The binder covers a largely helical face of its target, together with an adjoining strand near the N-terminus, a surface that mixes hydrophobic, polar and charged side chains. The target is a type II toxin-antitoxin system RelE/ParE family toxin from Parabacteroides johnsonii, possibly a single domain of it, and the binder is a nanobody. Every structure and outcome here is computed, and none comes from measurement.

Target sequence: MVEVNSIRWKDGALDDLTTIAQWYSNDDRPQVAEKIVAEILHSIDLLMTNPCMGRVDILLSDDTMRYRSFVAHPYYKIIYYTDDTNHVVHIMAIWDCRRDIASMKDLLSR

Starting nanobody: QVQLVQSGGGLVQAGGSLRLSCAASVRNSTPHLMGWYRQAPGKQRELVADIFLNGTTIYADSGKGRFTISRDNAKNTVYLQMNRLKPEDTAVYYCHALLRDTRTGSAWGQGTQVTVSS

Numbering is sequential along each chain, without an antibody scheme. At the start, the nanobody's CDR3 loop follows the target strand from Ile7 to Trp9, CDR1 meets target Leu14 and Thr18, and CDR2 lies across the helical surface around target Ala21, Gln22 and Glu34. Every edit is made to the nanobody, and each mutant is compared with the running best, initially this design.

## Positions 52, 56 and 106

What happens with leucine in place of Phe52, serine in place of Thr56 and methionine in place of Ser106? The mutant ranks lower. In CDR2, the phenylalanine covers target Leu17, Thr18 and Ala21, whereas leucine keeps only Thr18, and serine loosens the contact with target Gln22. Met106 in CDR3 reaches target Leu41, but the lost CDR2 packing may outweigh that.

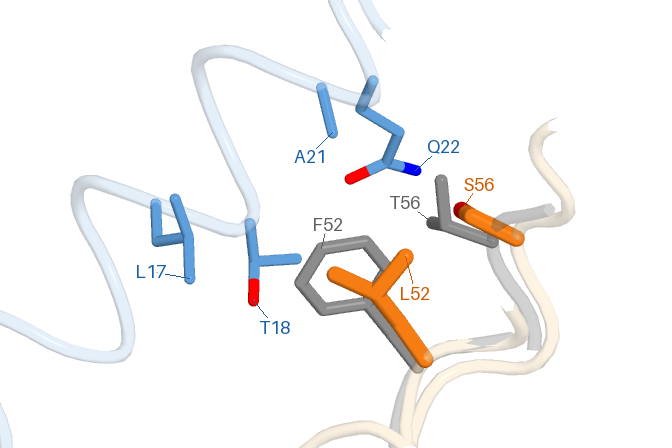
Leucine in place of Phe52 and serine in place of Thr56 near target Leu17, Thr18, Ala21 and Gln22, with old side chains gray, new ones orange and target residues blue. Throughout, dashed lines are the polar contacts of just the one model drawn; only those that persist from model to model count as bonds in the text.

## Positions 33, 56 and 100

How does the design fare with aspartate in place of Leu33, serine in place of Thr56 and aspartate in place of Arg100? It ranks far lower, and its position on the target becomes uncertain. Arg100 in CDR3 forms a salt bridge with target Asp11, which aspartate would probably repel, although the three edits cannot be judged separately.

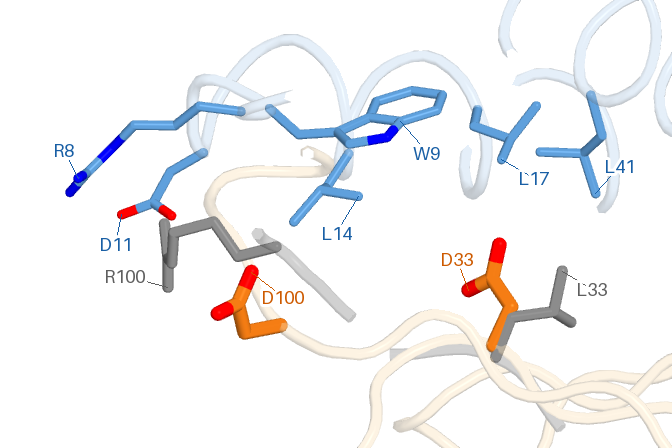
Aspartate in place of Arg100 and Leu33, laid onto the earlier pose near target Trp9, Asp11 and Leu41.

## Position 100

And tyrosine in place of Arg100, alone? This is expected to reduce affinity, and again no reliable placement emerges. Tyrosine could plausibly lie against target Trp9 as arginine does, but it has no positive charge for target Asp11, suggesting that the charge matters.

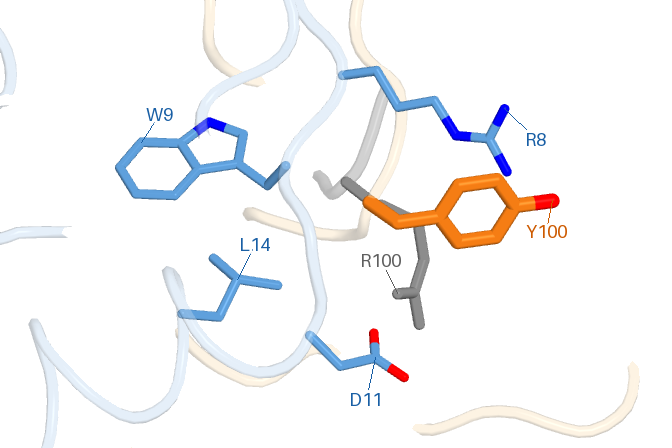
Tyrosine in place of Arg100 near target Trp9 and Asp11.

## Positions 56, 57 and 101

What about arginine in place of Thr56, isoleucine in place of Thr57 and leucine in place of Asp101? The mutant underperforms in silico, with its docking in doubt. Leucine cannot keep Asp101's salt bridge to target Arg8, though the bulkier CDR2 residues near target Gln22 and Ser25 could also be responsible.

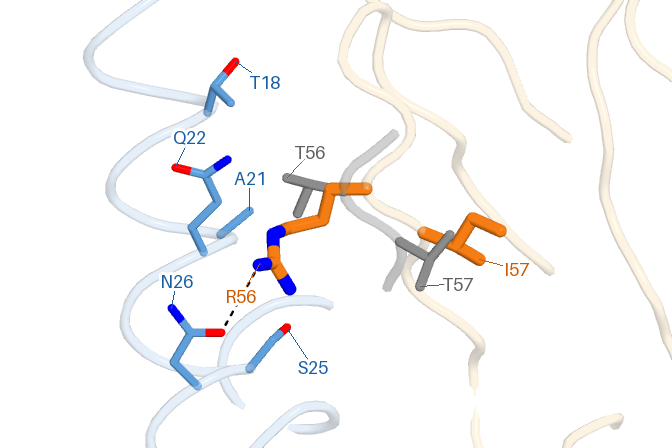
Arginine in place of Thr56 and isoleucine in place of Thr57 near target Gln22 and Ser25.

## Position 58

Does leucine in place of Ile58 matter? It is expected to enhance affinity, and this mutant becomes the running best. The CDR2 isoleucine rests against target Ala33 and Glu34; leucine also reaches Ala21, Pro30 and Val37. Branching farther from the backbone apparently suits this mostly nonpolar patch.

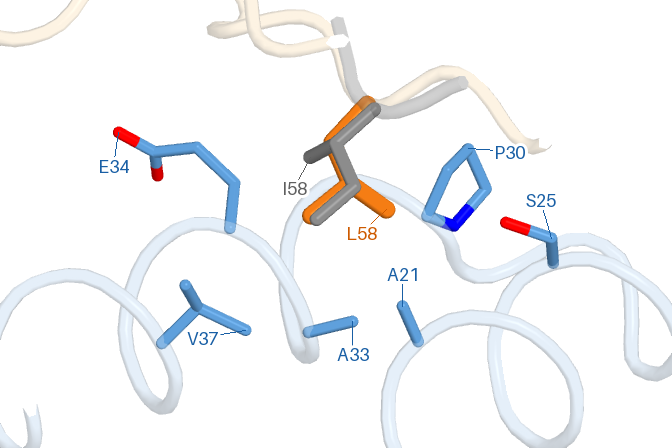
Leucine in place of Ile58 among target Ala21, Pro30, Ala33, Glu34 and Val37.

## Position 98

What does tyrosine in place of Leu98 do? The mutant is expected to be a weaker binder. In CDR3, leucine nestles among target Trp9, Leu14 and Leu41, while the ring retains only Leu41. The nanobody's Arg100 also loses its packing against Trp9, so the ring seems poorly seated here.

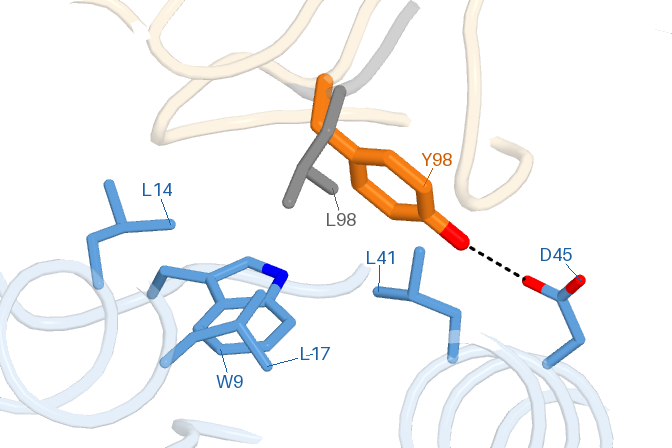
Tyrosine in place of Leu98 near target Trp9, Leu14 and Leu41.

## Position 56

How does serine in place of Thr56 perform by itself? It ranks lower. Serine gains a hydrogen bond to target Gln22 but gives up target Ala21, and the nanobody's Leu58 slips from target Pro30 and Glu34. Threonine's methyl group may help keep CDR2 snug.

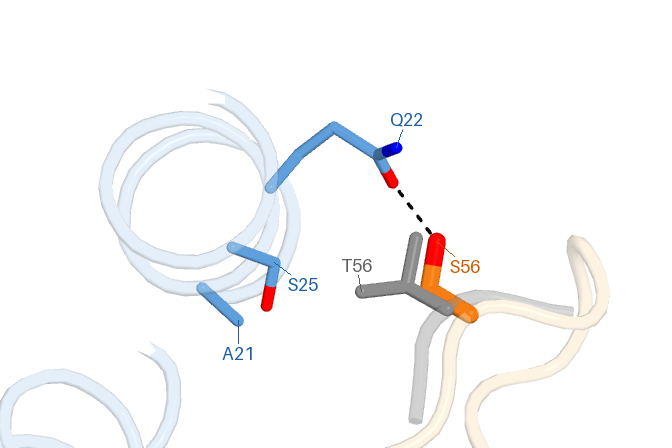
Serine in place of Thr56 beside target Ala21 and Gln22.

## Position 101

What follows from glutamate in place of Asp101? The mutant outperforms the running best in silico and replaces it. The salt bridge to target Arg8 persists, and the longer side chain now touches and hydrogen-bonds to target Ser6. Greater reach with the same charge probably explains the gain.

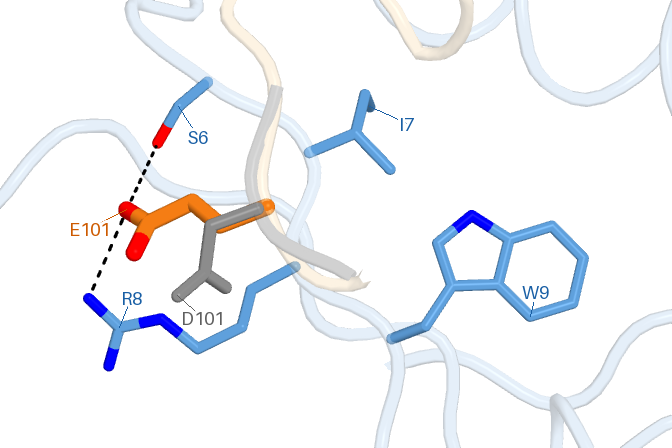
Glutamate in place of Asp101 beside target Ser6 and Arg8.

## Position 50

What is the effect of alanine in place of Asp50? The ranking hardly moves, and the edit is not kept. This CDR2 aspartate only grazes target Val37 and alanine makes no lasting contact, so there seems little to lose.

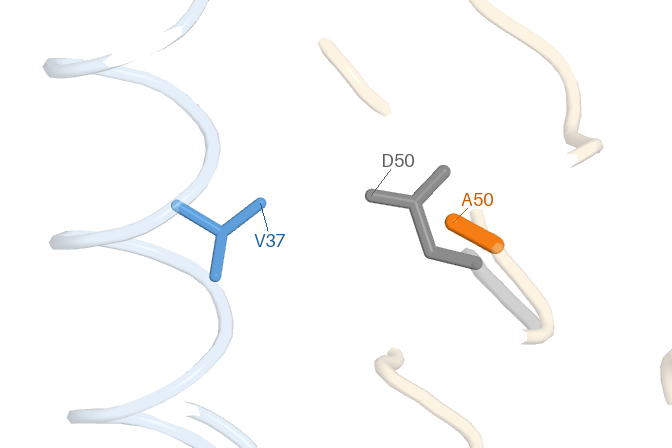
Alanine in place of Asp50 near target Val37.

## Position 32

How about tyrosine in place of His32? The mutant underperforms in silico. Both CDR1 side chains lie against target Leu14 and hydrogen-bond to its backbone and to Thr18. The cost may arise elsewhere, as the nanobody's Leu58 loses target Pro30 and its Leu98 loses target Leu41.

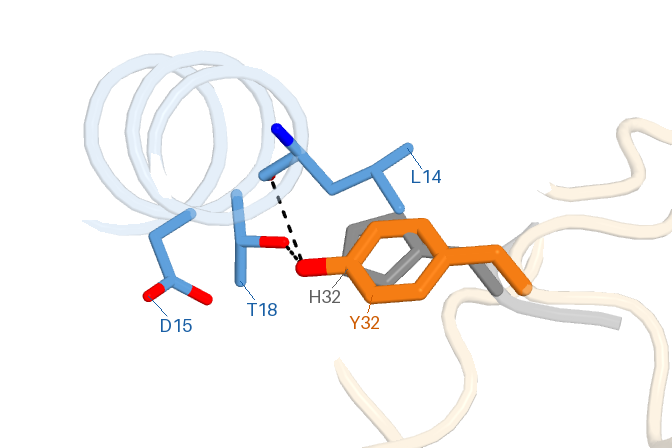
Tyrosine in place of His32 beside target Leu14 and Thr18.

## Position 98 with Glu101

With Glu101 present, what does tyrosine in place of Leu98 do? It ranks about level, and leucine stays. The ring again gives up target Leu14, but now touches both Trp9 and Leu41 and hydrogen-bonds to Trp9. This exchange looks roughly even, hinting that the edit depends on its surroundings.

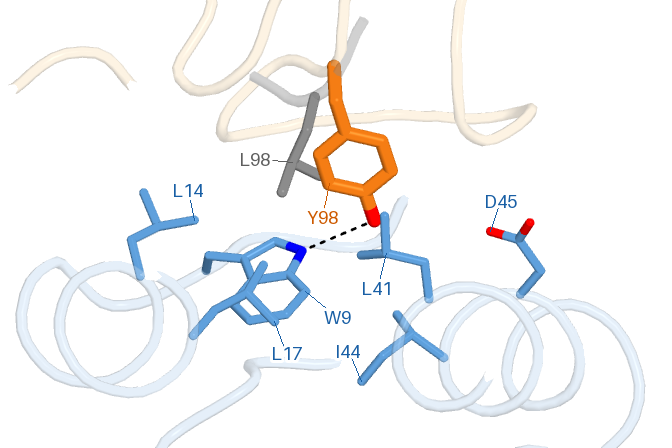
Tyrosine in place of Leu98 near target Trp9, Leu14 and Leu41.

## Position 33

Where does arginine in place of Leu33 lead? It is expected to reduce affinity. The CDR1 leucine merely brushes target Val37 and Leu41. Arginine presses against Leu41, but brings a charge to a hydrophobic spot, a likely drawback, and the nanobody's Leu58 loses target Pro30.

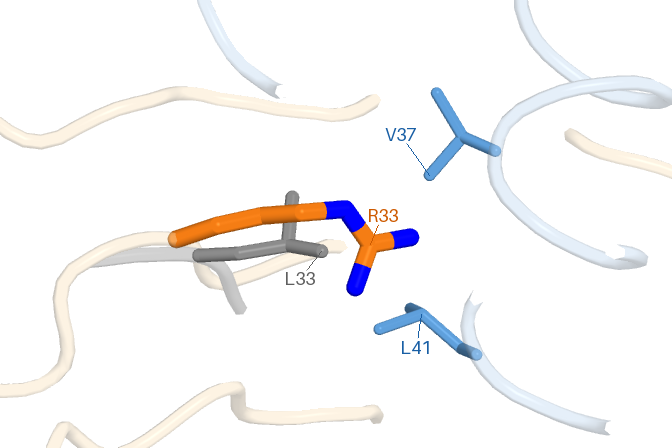
Arginine in place of Leu33 near target Val37 and Leu41.

## Position 106

What comes of isoleucine in place of Ser106? Predicted affinity is essentially unchanged, so serine stays. Serine skims target Asp45, whereas isoleucine lies against Leu41 and Asp45 and hydrogen-bonds to the latter through its own backbone. The nanobody's Leu58 meanwhile loses target Pro30, perhaps offsetting this.

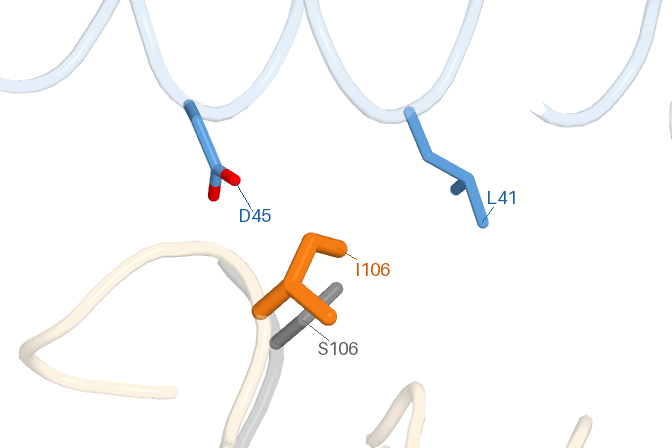
Isoleucine in place of Ser106 beside target Leu41 and Asp45.

## Positions 32, 98 and 106

What happens when tyrosine in place of His32, tyrosine in place of Leu98 and isoleucine in place of Ser106 come together? The mutant is expected to be a stronger binder, and all three edits enter the running best. Tyr32 keeps histidine's contacts and adds target Leu17 and a hydrogen bond to the Thr18 backbone. Tyr98 hydrogen-bonds to target Trp9, and both it and Ile106 touch target Leu41. None helped alone, so they may be settling into place cooperatively.

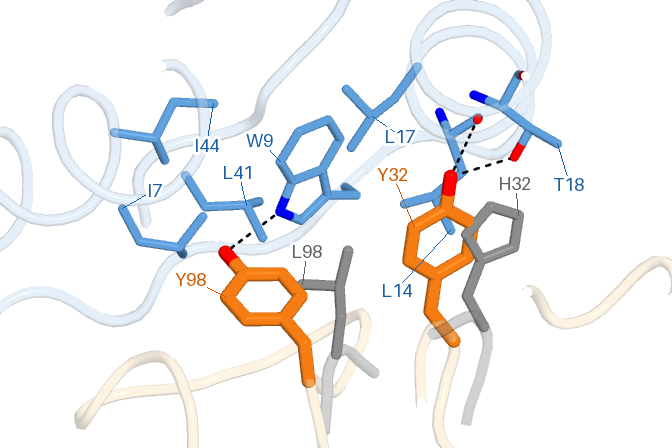
Tyrosine in place of Leu98 and His32 among target Trp9, Leu14, Leu17, Thr18 and Leu41.

## Position 33 beside Tyr32

What does isoleucine in place of Leu33 bring? The mutant ranks far lower. Neither isomer has much contact with the target, but neighboring Tyr32 loses target Leu17 and its bond to the Thr18 backbone. Leucine may support the loop's shape, though the contacts hardly explain so large a drop.

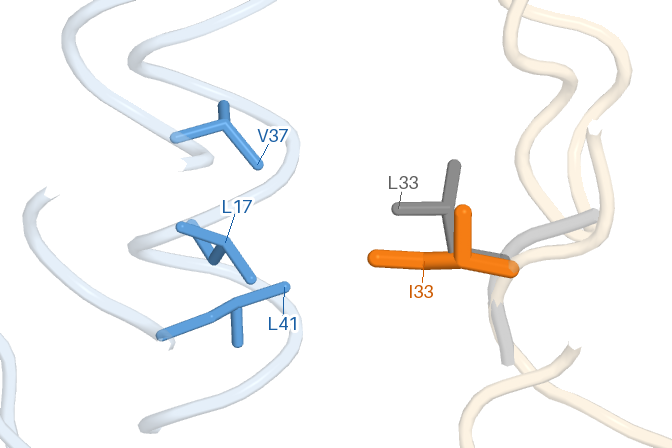
Isoleucine in place of Leu33 near target Leu17, Val37 and Leu41.

## Position 54

And leucine in place of Asn54? This is expected to reduce affinity sharply. The CDR2 asparagine only brushes target Thr18, and leucine finds no consistent partner, so the contacts leave the result unexplained.

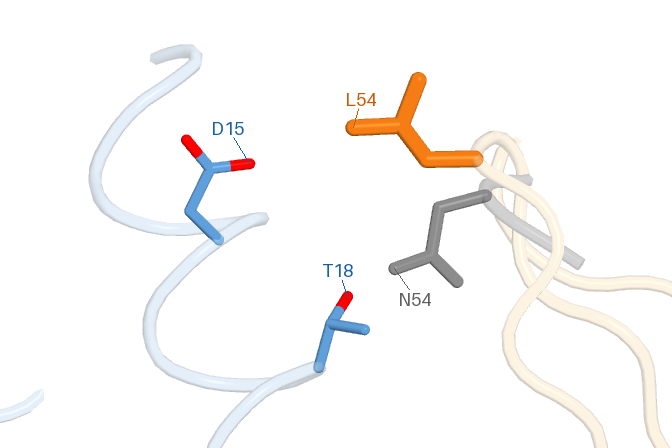
Leucine in place of Asn54 near target Asp15 and Thr18.

## Positions 54, 100 and 102

How do threonine in place of Asn54, lysine in place of Arg100 and asparagine in place of Thr102 fare together? They underperform badly in silico. Thr54 stays marginal, and backbone pairing with target Ile7 and Trp9 survives. Lysine keeps the salt bridge to target Asp11 but lacks arginine's additional hydrogen bond to the Trp9 backbone. No single edit can be blamed.

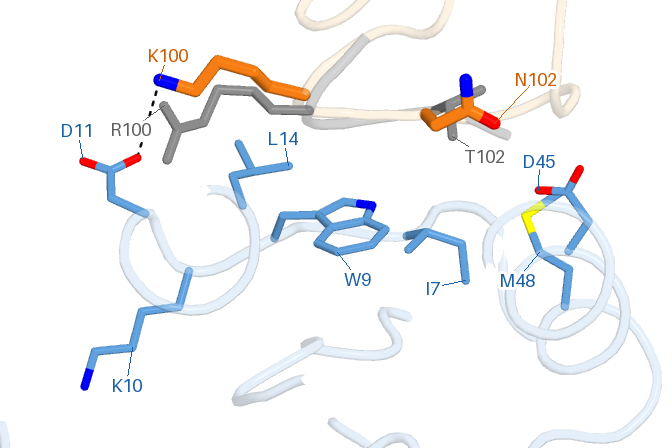
Lysine in place of Arg100 and asparagine in place of Thr102 along target Ile7, Trp9 and Asp11.

## The ring at position 32

What changes with phenylalanine in place of Tyr32? The mutant is expected to be a weaker binder. The ring still covers target Leu14 and Leu17, but the hydrogen bonds to Leu14 and Thr18 vanish. Since only the hydroxyl is removed, those bonds probably contribute.

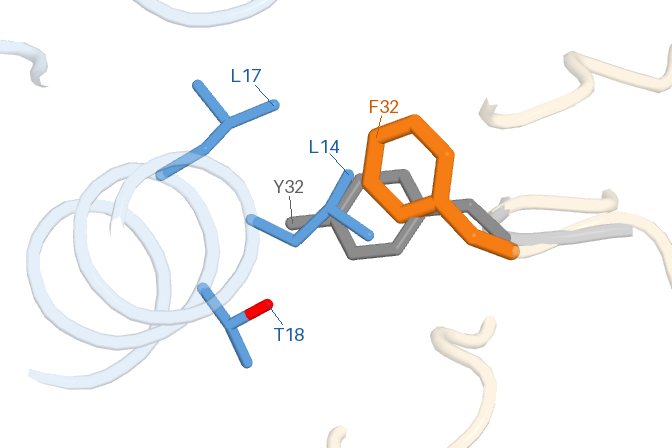
Phenylalanine in place of Tyr32 beside target Leu14, Leu17 and Thr18.

## A charge at position 54

What results from glutamate in place of Asn54? It ranks much lower. Glutamate gains contact with target Thr18 and a hydrogen bond to Gln22, while the nanobody's Tyr32 loses target Leu17. Every replacement of Asn54 accompanies a large drop, so asparagine may shape the CDR2 turn in a way that contacts do not reveal.

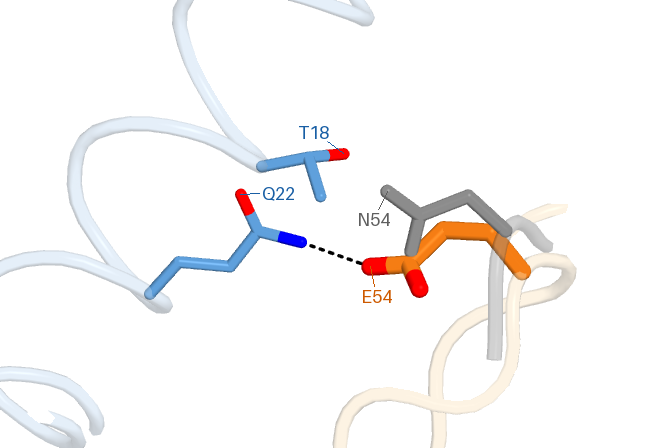
Glutamate in place of Asn54 beside target Thr18 and Gln22.

## What the predictions favor

The best design overall carries Tyr32, Leu58, Tyr98, Glu101 and Ile106. It ranks far higher than the start, and its interface is modelled with confidence.

Final nanobody: QVQLVQSGGGLVQAGGSLRLSCAASVRNSTPYLMGWYRQAPGKQRELVADIFLNGTTLYADSGKGRFTISRDNAKNTVYLQMNRLKPEDTAVYYCHAYLRETRTGIAWGQGTQVTVSS

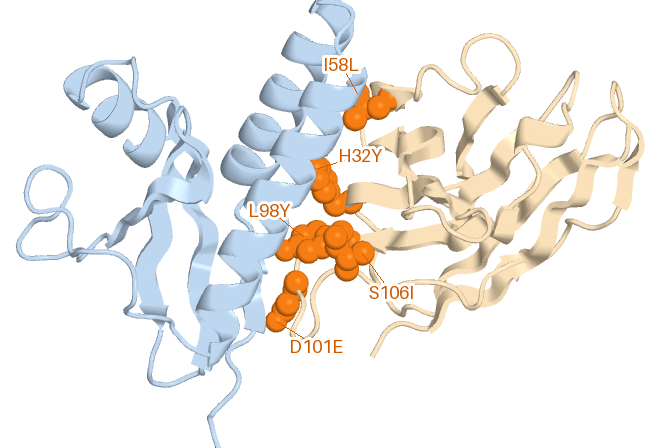
The final complex, with the target pale blue, the binder pale orange and side chains that differ from the start as orange spheres.

Along the target strand, the predictions favor backbone pairing from binder positions 100 and 102, with arginine at 100 facing target Asp11 and glutamate at 101 facing target Arg8. On the helices they favor a hydrogen-bonding ring at binder position 32 for target Leu14 and Thr18, and close packing from Phe52, Thr56 and Leu58 against target Ala21, Gln22, Ala33 and Glu34. Binder Tyr98 and Ile106 cover target Leu41, but they and Tyr32 are favored only as a set. The nanobody's framework adds Tyr37 and Leu47 against target Glu34, and Lys64 opposite target Asp28.

The predictions argue against removing the CDR3 charges, shrinking Thr56 or stripping the hydroxyl from Tyr32. They also favor leaving the binder's Leu33 and Asn54 alone, however lightly these touch the target.